# Designing a nanobody against a Bacillales tetratricopeptide repeat protein

The target is a tetratricopeptide repeat protein from Bacillales: MSVDQNLLGKVLEKEGKIDEAILLYEENVEKGFDGSFPYDRLSIIYRKQGKFADEIRILEKAISVFEKVNKQRPDRDPKLHQYKKRLEKAKKLME

The starting nanobody, numbered sequentially along its chain: QVQLVESGGGLVQPGRSLRLSCAASGYTISDKIVAWYRQAPGKQRELVASILSSGITRYADSVKGRFTISRDNGKNTVYLQMNSLKPEDTAVYYCNVRALRYWGQGTQVTVSS

In silico complex, binder last:
């Protein structure tokens, strides 16, 4: 279900249906999807829309999720580092 | 059998308010993503408001500050409170529970002098 929703969201983005794609990604984020895709897509979308408060919310959720994933997973620490840096930048942009 | 029934539409003057209801039967929607869409004649259906399973709400820019989506867990119903209505809000309004991939018949809202 969650992987399929990410794939459908990508199709919707290509079709220009950005608001519908956001709903699918937000659902996966709400469920704590343990891969980077919905967090990466939403943070990019919200940055492009100038919705920095939403970007910050997504990045904070991503950090919370990735702190809890298996420490042996190869993408965990690189993504945590990336999300923390992006969070600091987003906070400065919202000022 | 799962049903979503939109209600509460009507003809109103600009500046007035309406409250739409999306009542579900045969399926619990209190913890689901529910969204309101609208479609005006000759236009594509557009997302107006949504409420996430967590209770977080989101709005299209055109309705922000005027419309409020809410949930009543006891009635298995989601509402759209529409204040300060404008002629450009005229449309058929549909609710959608994302997990169901299903659209009802909608409820007409007409805002006209």
């Amino acid at each position: 279900m969650s992987v399929d929703q990410n794939l459908l969201g990508k199709v919707l983005e290509k079709e220009g249906k950005i608001d519908e794609a956001i709903l699918l990604y937000e659902e996966n984020v709400e469920k704590g999807f343990d891969g980077s895709f919905p967090y990466d897509r939403l943070s990019i979308i919200y940055r492009k829309q100038g919705k920095f408060a939403d970007e910050i919310r997504i990045l904070e959720k991503a950090i919370s999720v990735f702190e809890k994933v298996n420490k042996q997973r190869p993408d965990r620490d690189p993504k945590l580092h990336q999300y923390k840096k992006r969070l600091e930048k987003a906070k400065k942009l919202m000022e | 059998q799962v049903q979503l029934v939109e209600s509460g539409g009507g003809l109103v003057q600009p500046g007035r308010s309406l409250r739409l209801s999306c009542a579900a039967s045969g399926y619990t929607i209190s913890d689901k993503i529910v969204a309101w869409y609208r479609q005006a004649p000759g236009k594509q259906r557009e997302l107006v408001a949504s409420i996430l399973s967590s209770g977080i709400t989101r709005y299209a820019d055109s309705v922000k500050g005027r419309f409020t989506i809410s949930r009543d867990n006891g009635k298995n119903t989601v509402y759209l409170q529409m204040n300060s209505l404008k002629p450009e809000d005229t449309a058929v309004y549909y609710c959608n529970v994302r997990a169901l991939r299903y659209w009802g018949q909608g409820t007409q809202v007409t805002v006209s002098s």

All structures and outcomes here are computed predictions, and real binding may differ.

1. Problem: The binder's I33, in CDR1, rests against target E27, while its R101, in CDR3, has no stable contact. What do I33->Y and R101->Y do together? Solution: The variant scores below the parent sequence and is dropped. It cannot be placed reliably on the target, so contacts cannot tell us which tyrosine is responsible.

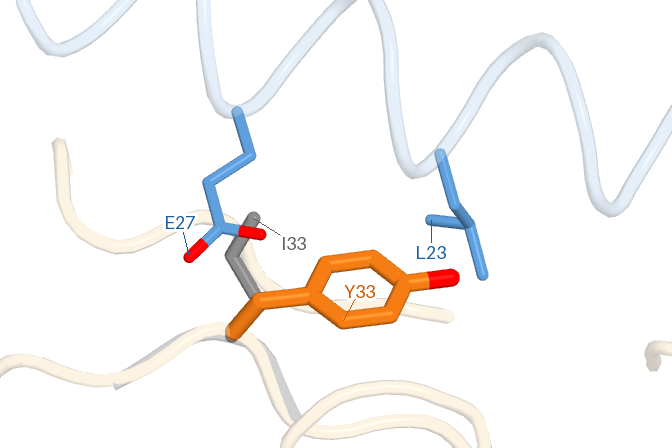
I33->Y laid onto the earlier pose, with the old side chain gray, the new one orange and target L23 and E27 blue. Throughout, dashed lines are the polar contacts of just the one model drawn; the discussion ignores those that don't recur across predictions.

2. Problem: What about I33->Y alone, at the same contact with target E27? Solution: This also ranks worse, and I33 stays. The binding position is again uncertain, but a large aromatic ring may simply be too bulky against this helix.

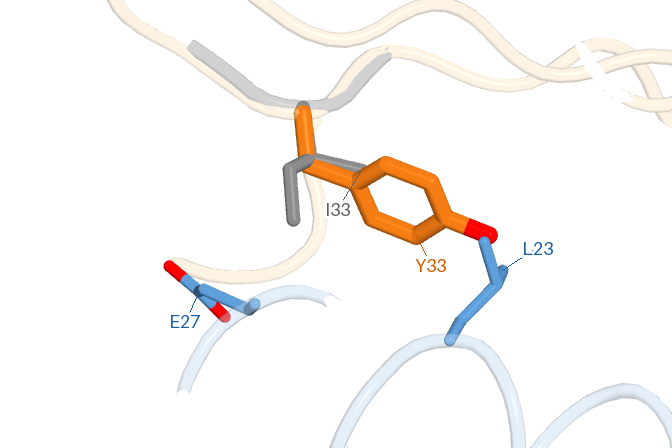
I33->Y laid onto the earlier pose, beside target L23 and E27.

3. Problem: In the binder's CDR2, S53 grazes target E30 and I56 leans on target R57. How do S53->D and I56->V fare? Solution: The pair scores below the parent sequence. No dependable pose emerges. Aspartate might repel E30, and valine offers less packing surface, but neither is tested alone.

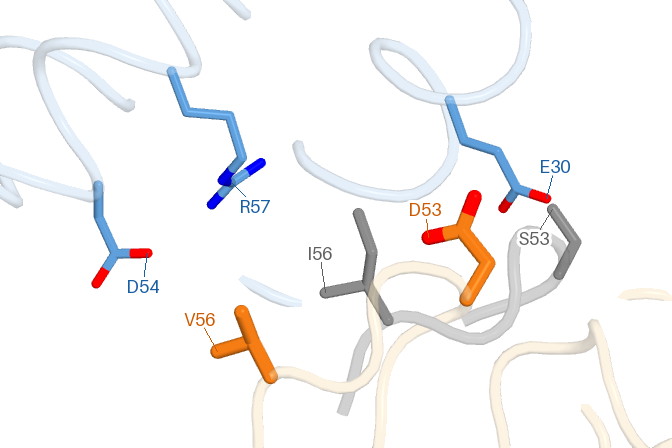
S53->D and I56->V with target E30, D54 and R57.

4. Problem: Binder R58, in CDR2, lies against target I22 and Y46 and forms a salt bridge with D54, near the positive K51. Binder R98, in CDR3, brushes target L24 and E27. What follows from R58->Q and R98->F? Solution: The variant ranks worse. Its placement is unresolved, though giving up arginine's salt bridge is a plausible cost.

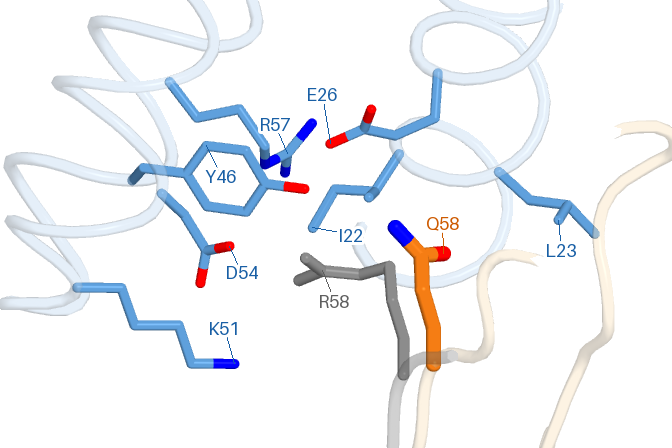
R58->Q among target I22, Y46, K51 and D54.

5. Problem: Binder L52, in CDR2, sits against target E26, and binder R58 pairs with target D54. What happens with L52->P and R58->Y? Solution: The parent sequence scores above this variant, which finds no convincing pose. Proline may distort the loop, and tyrosine cannot replace arginine's charge.

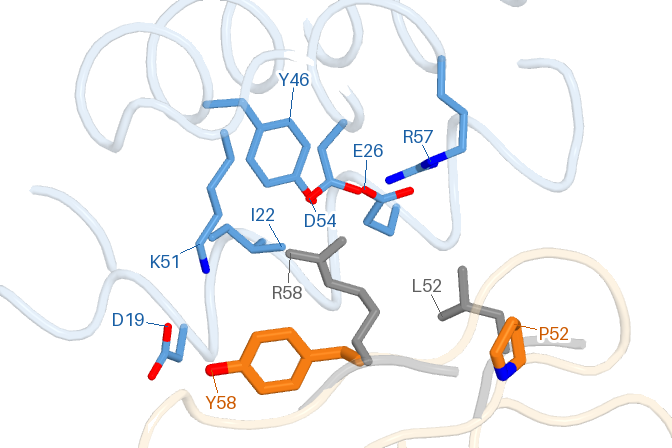
R58->Y and L52->P laid onto the earlier pose, near target E26, Y46 and D54.

6. Problem: Binder I33, L52 and R58 meet target E27, E26 and D54, respectively. How does the combination of I33->K, L52->F and R58->H compare? Solution: It ranks worse. With no trustworthy pose and several interface side chains altered at once, the cause remains open.

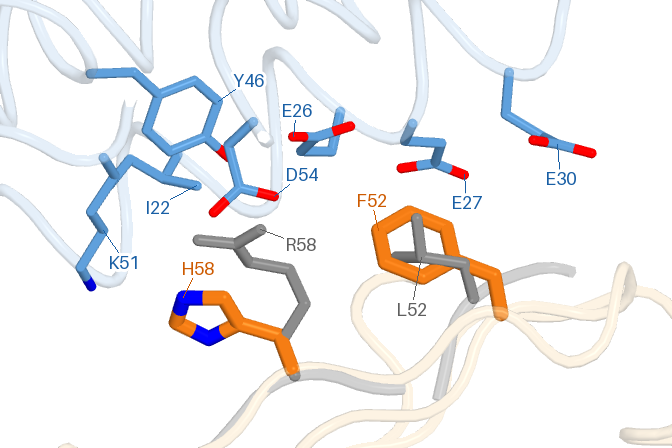
R58->H and L52->F laid onto the earlier pose, near target E26, E30, Y46 and D54.

7. Problem: Binder L52 contacts target E26, binder S54 just reaches target E30, and binder R101 has no regular partner. What comes of L52->H, S54->A and R101->Y? Solution: The result scores below the parent sequence, still the starting nanobody. The geometry is uncertain, but losing leucine's packing or serine's hydroxyl could matter.

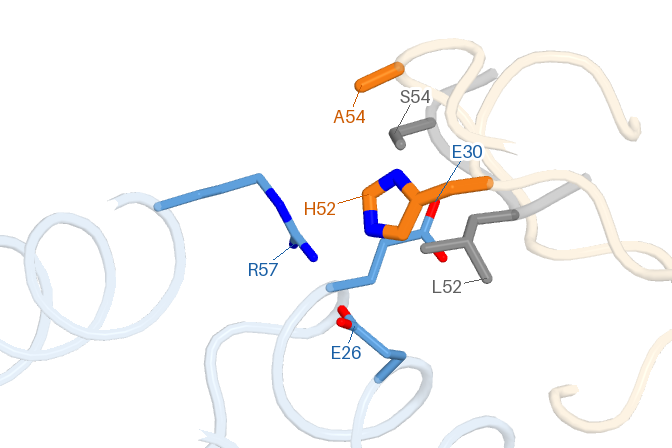
L52->H and S54->A with target E26, E30 and R57.

8. Problem: Binder R98 only skims target L24 and E27. What does R98->K change? Solution: The variant ranks better and becomes the parent sequence. The new lysine sits near target K31, a pairing of like charges that does not explain the gain. The benefit may be indirect, since binder S50 now packs against target L23 and binder A99 makes a backbone hydrogen bond to target E27.

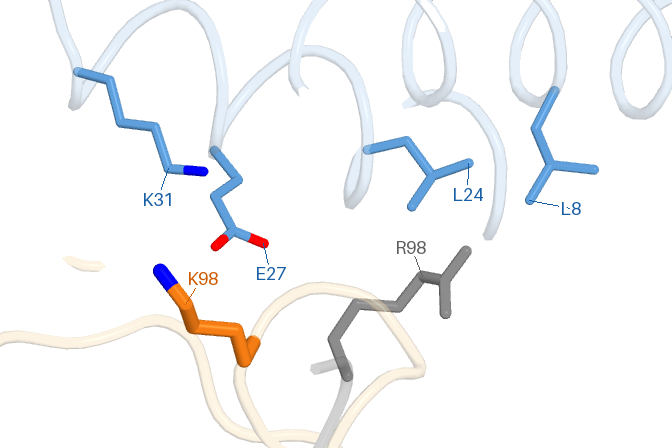
R98->K with target L8, L24, E27 and K31.

9. Problem: Binder I56 now grazes target D54 and R57, and binder K98 lies near target K31. What is the effect of I56->L with K98->G? Solution: The variant scores about level with the parent sequence, which is kept. G98 has no lasting contact. Binder L56 and L52 gain packing against target E30, as does binder I33 against target L23, and framework Y37 hydrogen-bonds to target E20. Losses may offset this: binder I33, L47 and A99 give up contacts with target E26, E20 and E27, respectively.

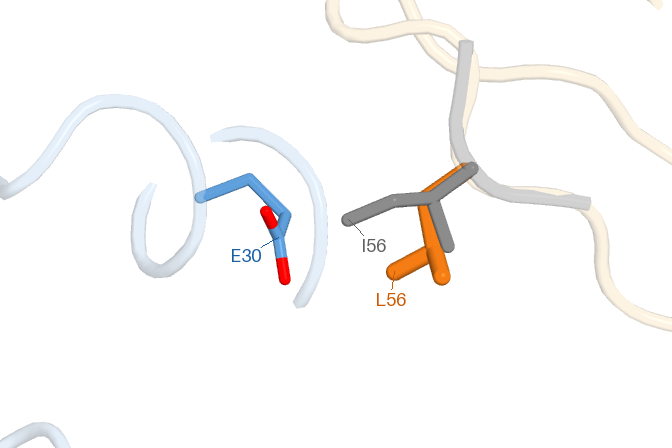
I56->L beside target E30, with the old binder laid onto the new pose.

10. Problem: In the binder's CDR1, K32 brushes target E30, I33 rests on target E26 and E27, and A35 just reaches target L23. How do K32->V, I33->L and A35->V fare? Solution: Together they score above the parent sequence and are carried forward. The pose shifts, leaving V32 grazing target E27. L33 and V35 both pack against target L23, and L33 adds a backbone hydrogen bond to its contact with E27. Binder D31 and Y37 hydrogen-bond to target K31 and E20, and binder L52 reaches target E30. Binder K98 escapes the nearby positive charge, though R58 loses its salt bridge to target D54 and A99 its hydrogen bond. Covering the hydrophobic L23 may help, but no single substitution can take the credit.

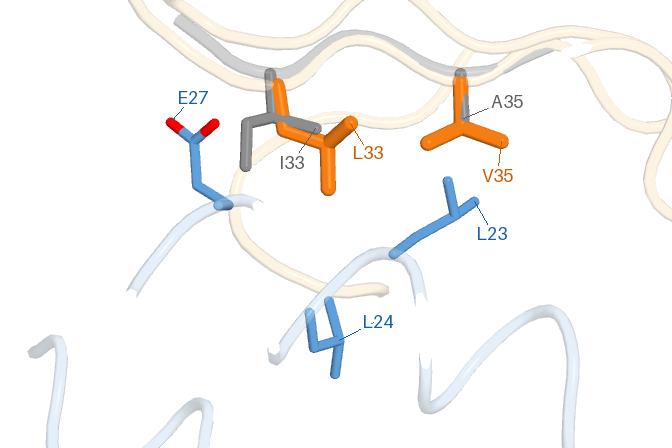
I33->L and A35->V near target L23, L24 and E27, with the old binder laid onto the new pose.

11. Problem: Binder L33 touches target L23 and E27, while binder K98 has no steady partner. Binder R58, close to target R57, now forms a salt bridge with target E26 and a hydrogen bond with Y46. What do L33->I, R58->G and K98->G do? Solution: The variant ranks far worse and is discarded. It has no reliable pose. Stripping away arginine's polar contacts is the likeliest cause, since I33 and G98 are tolerated in variant 9, albeit in a different background.

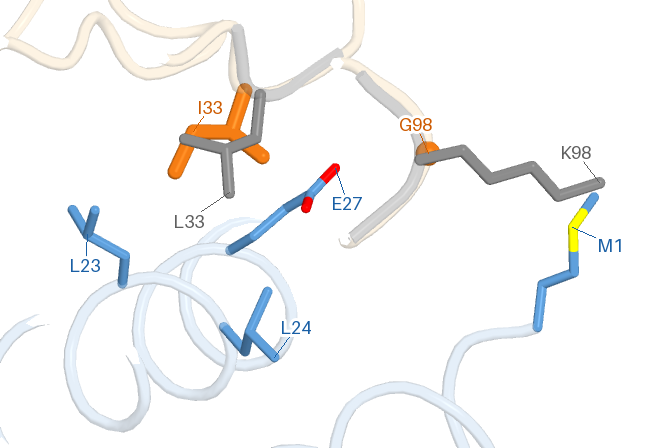
L33->I and K98->G with target L23, L24 and E27.

12. Problem: Binder I56 lightly touches target E30, and binder K98 remains unengaged. Where do I56->T and K98->I leave the design? Solution: It scores above the parent sequence and replaces it. T56 hydrogen-bonds to E30, and I98 settles against target E20, L23 and L24. A hydroxyl suits a carboxylate, and isoleucine suits the leucines, so either may contribute. Together they seem to outweigh the loss of binder L33's backbone hydrogen bond and of packing by V35 and A99 against target L23 and Q5.

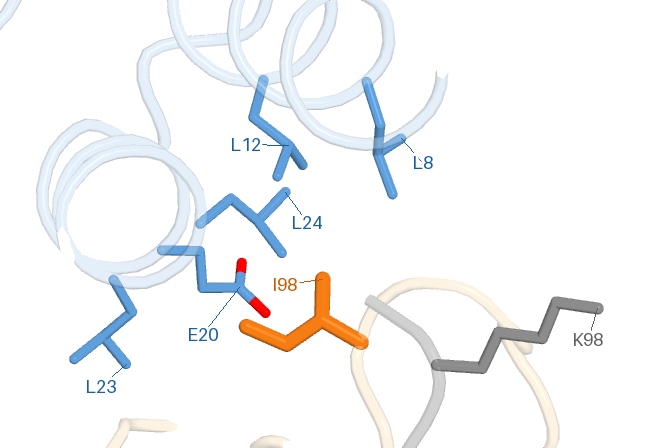
K98->I near target E20, L23 and L24, with the old binder laid onto the new pose.

13. Problem: Binder D31, in CDR1, skims target E27 and K31. Binder R58 lies against target E26 in a salt bridge, near the positive R57. What happens with D31->E and R58->F? Solution: This pair ranks worse. E31 makes no stable contact, F58 lies against target L23 and E26, and binder T56 gains packing against target E30. That packing probably fails to repay the lost salt bridge, although E31 may share the blame.

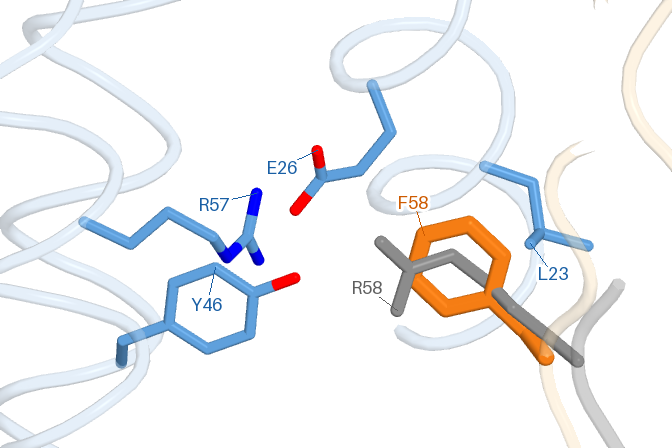
R58->F with target L23, E26, Y46 and R57.

14. Problem: Binder L52 rests against target E26 and E30. How does L52->R fare beside these glutamates? Solution: It scores far below the parent sequence. Despite the complementary charge, no credible pose is found. The site probably needs a compact nonpolar group against the glutamates' carbon chains and cannot accommodate a long, charged arginine.

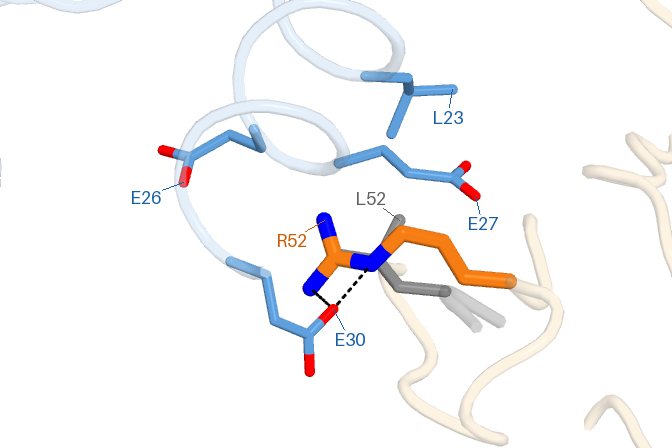
L52->R with target L23, E26, E27 and E30.

15. Problem: Target L23 is contacted by binder L33 and, faintly, V35, while binder I98 covers target E20, L23 and L24. What results from L33->I, V35->A and I98->G? Solution: The variant ranks worse and is set aside. In a shifted pose, I33 meets target L23 and E27, but neither A35 nor G98 holds a contact. Losing I98's packing is a likely cost.

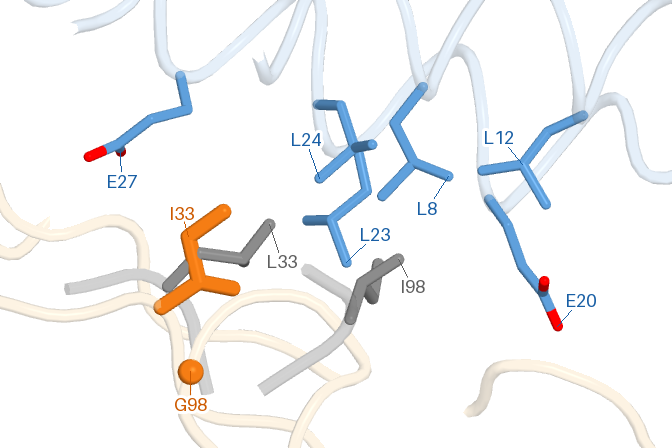
L33->I and I98->G with target E20, L23, L24 and E27.

16. Problem: What if V35 stays, and only L33->I and I98->G alter those contacts around target L23? Solution: The parent sequence again scores above the variant. I33 lies against target L24 and E27, and G98 touches nothing consistently. The drop therefore does not require V35->A, which points further toward the missing side chain at 98.

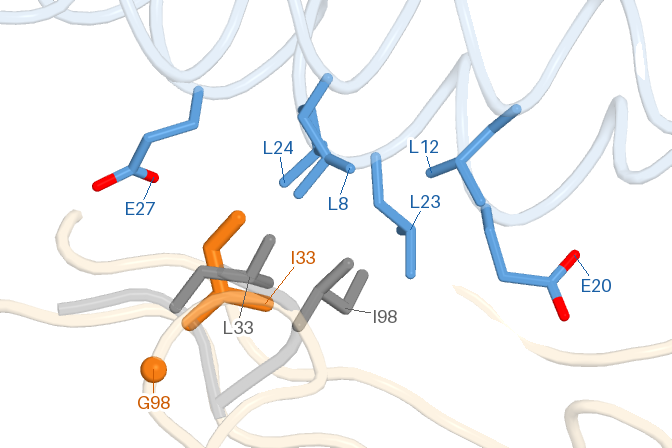
L33->I and I98->G beside target E20, L23, L24 and E27.

17. Problem: Binder L33 and the CDR2 residue S50 both press on target L23, which binder V35 only brushes. How do L33->I, V35->A and S50->G compare? Solution: The variant ranks better and becomes the parent sequence. I33 spans target L23, L24 and E27, while A35 and G50 merely graze L23. Binder L47, L52 and T56 gain packing against target E20, L23 and E30, respectively. Smaller residues at 35 and 50 may let their neighbors settle closer. The first two substitutions also appear in variant 15, so keeping I98, adding G50 or both likely make the difference.

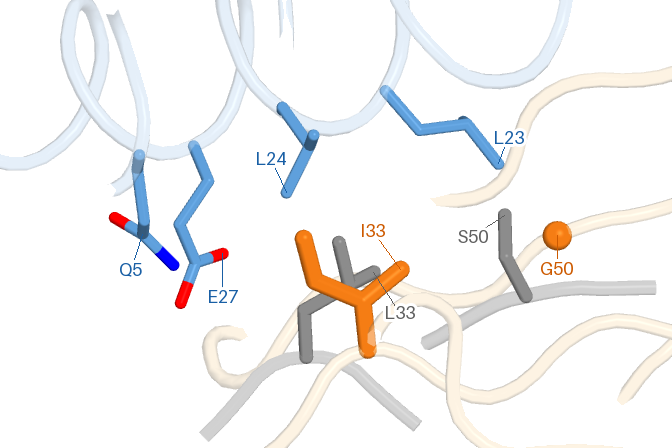
L33->I and S50->G with target L23, L24 and E27.

18. Problem: Binder L52 now contacts target L23, E26 and E30. What does swapping it for its isomer, L52->I, do? Solution: The variant scores below the parent sequence, so leucine stays. I52 keeps those partners and adds target E27. However, binder L47 and T56 lose packing against target L23 and E30, and binder R58 loses its salt bridge to target E26. Branching nearer the backbone may nudge these neighbors out of place.

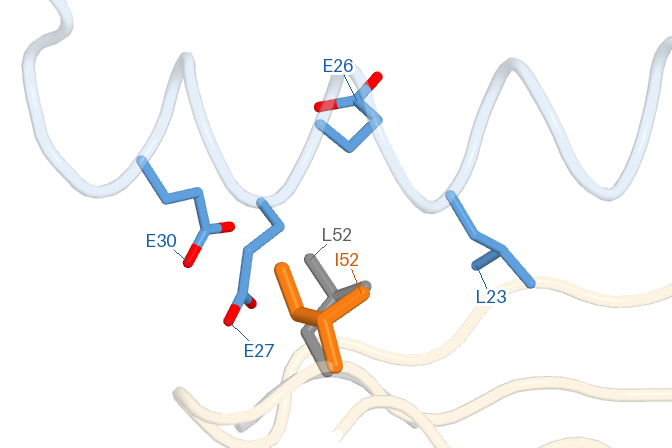
L52->I with target L23, E26, E27 and E30.

The best design overall is variant 17, which ranks far better than the start and has a confidently predicted interface. Its net substitutions are K32->V, S50->G, I56->T and R98->I.

Its sequence is: QVQLVESGGGLVQPGRSLRLSCAASGYTISDVIVAWYRQAPGKQRELVAGILSSGTTRYADSVKGRFTISRDNGKNTVYLQMNSLKPEDTAVYYCNVIALRYWGQGTQVTVSS

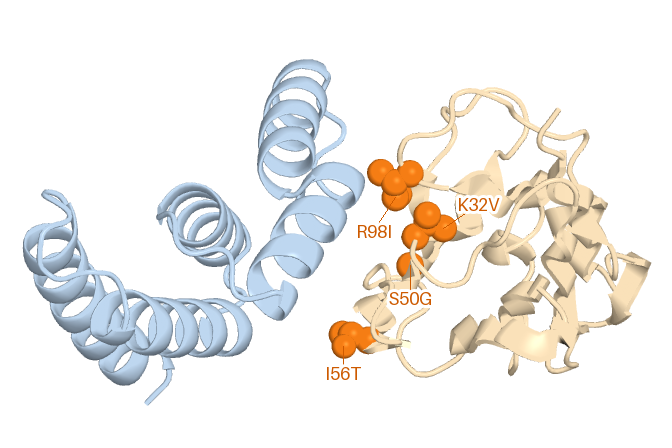
The final complex, with the target pale blue, the binder pale orange and side chains that differ from the start as orange spheres.

The predictions favor a binder that covers the target's helical L23 and L24 with medium-sized aliphatic side chains: I33, L47, L52 and I98. Position 33 accepts isoleucine or leucine, whereas 52 prefers leucine even to its isomer. Small residues at 35 and 50 fit this arrangement, though their individual effects are untested.

Around that patch, the predictions favor polar partners for the target's charges. Binder Y37 hydrogen-bonds to target E20, S53 to target E27, and S54 and T56 to target E30, while framework D61 pairs with target K51. Binder R58 forms salt bridges with target E26 and D54 and a hydrogen bond with Y46. Every variant replacing it ranks worse, though each carries other substitutions too.

For predicted binding, the changes to avoid are tyrosine at 33, arginine or isoleucine at 52, removing arginine from 58, and trimming isoleucine at 98 to glycine.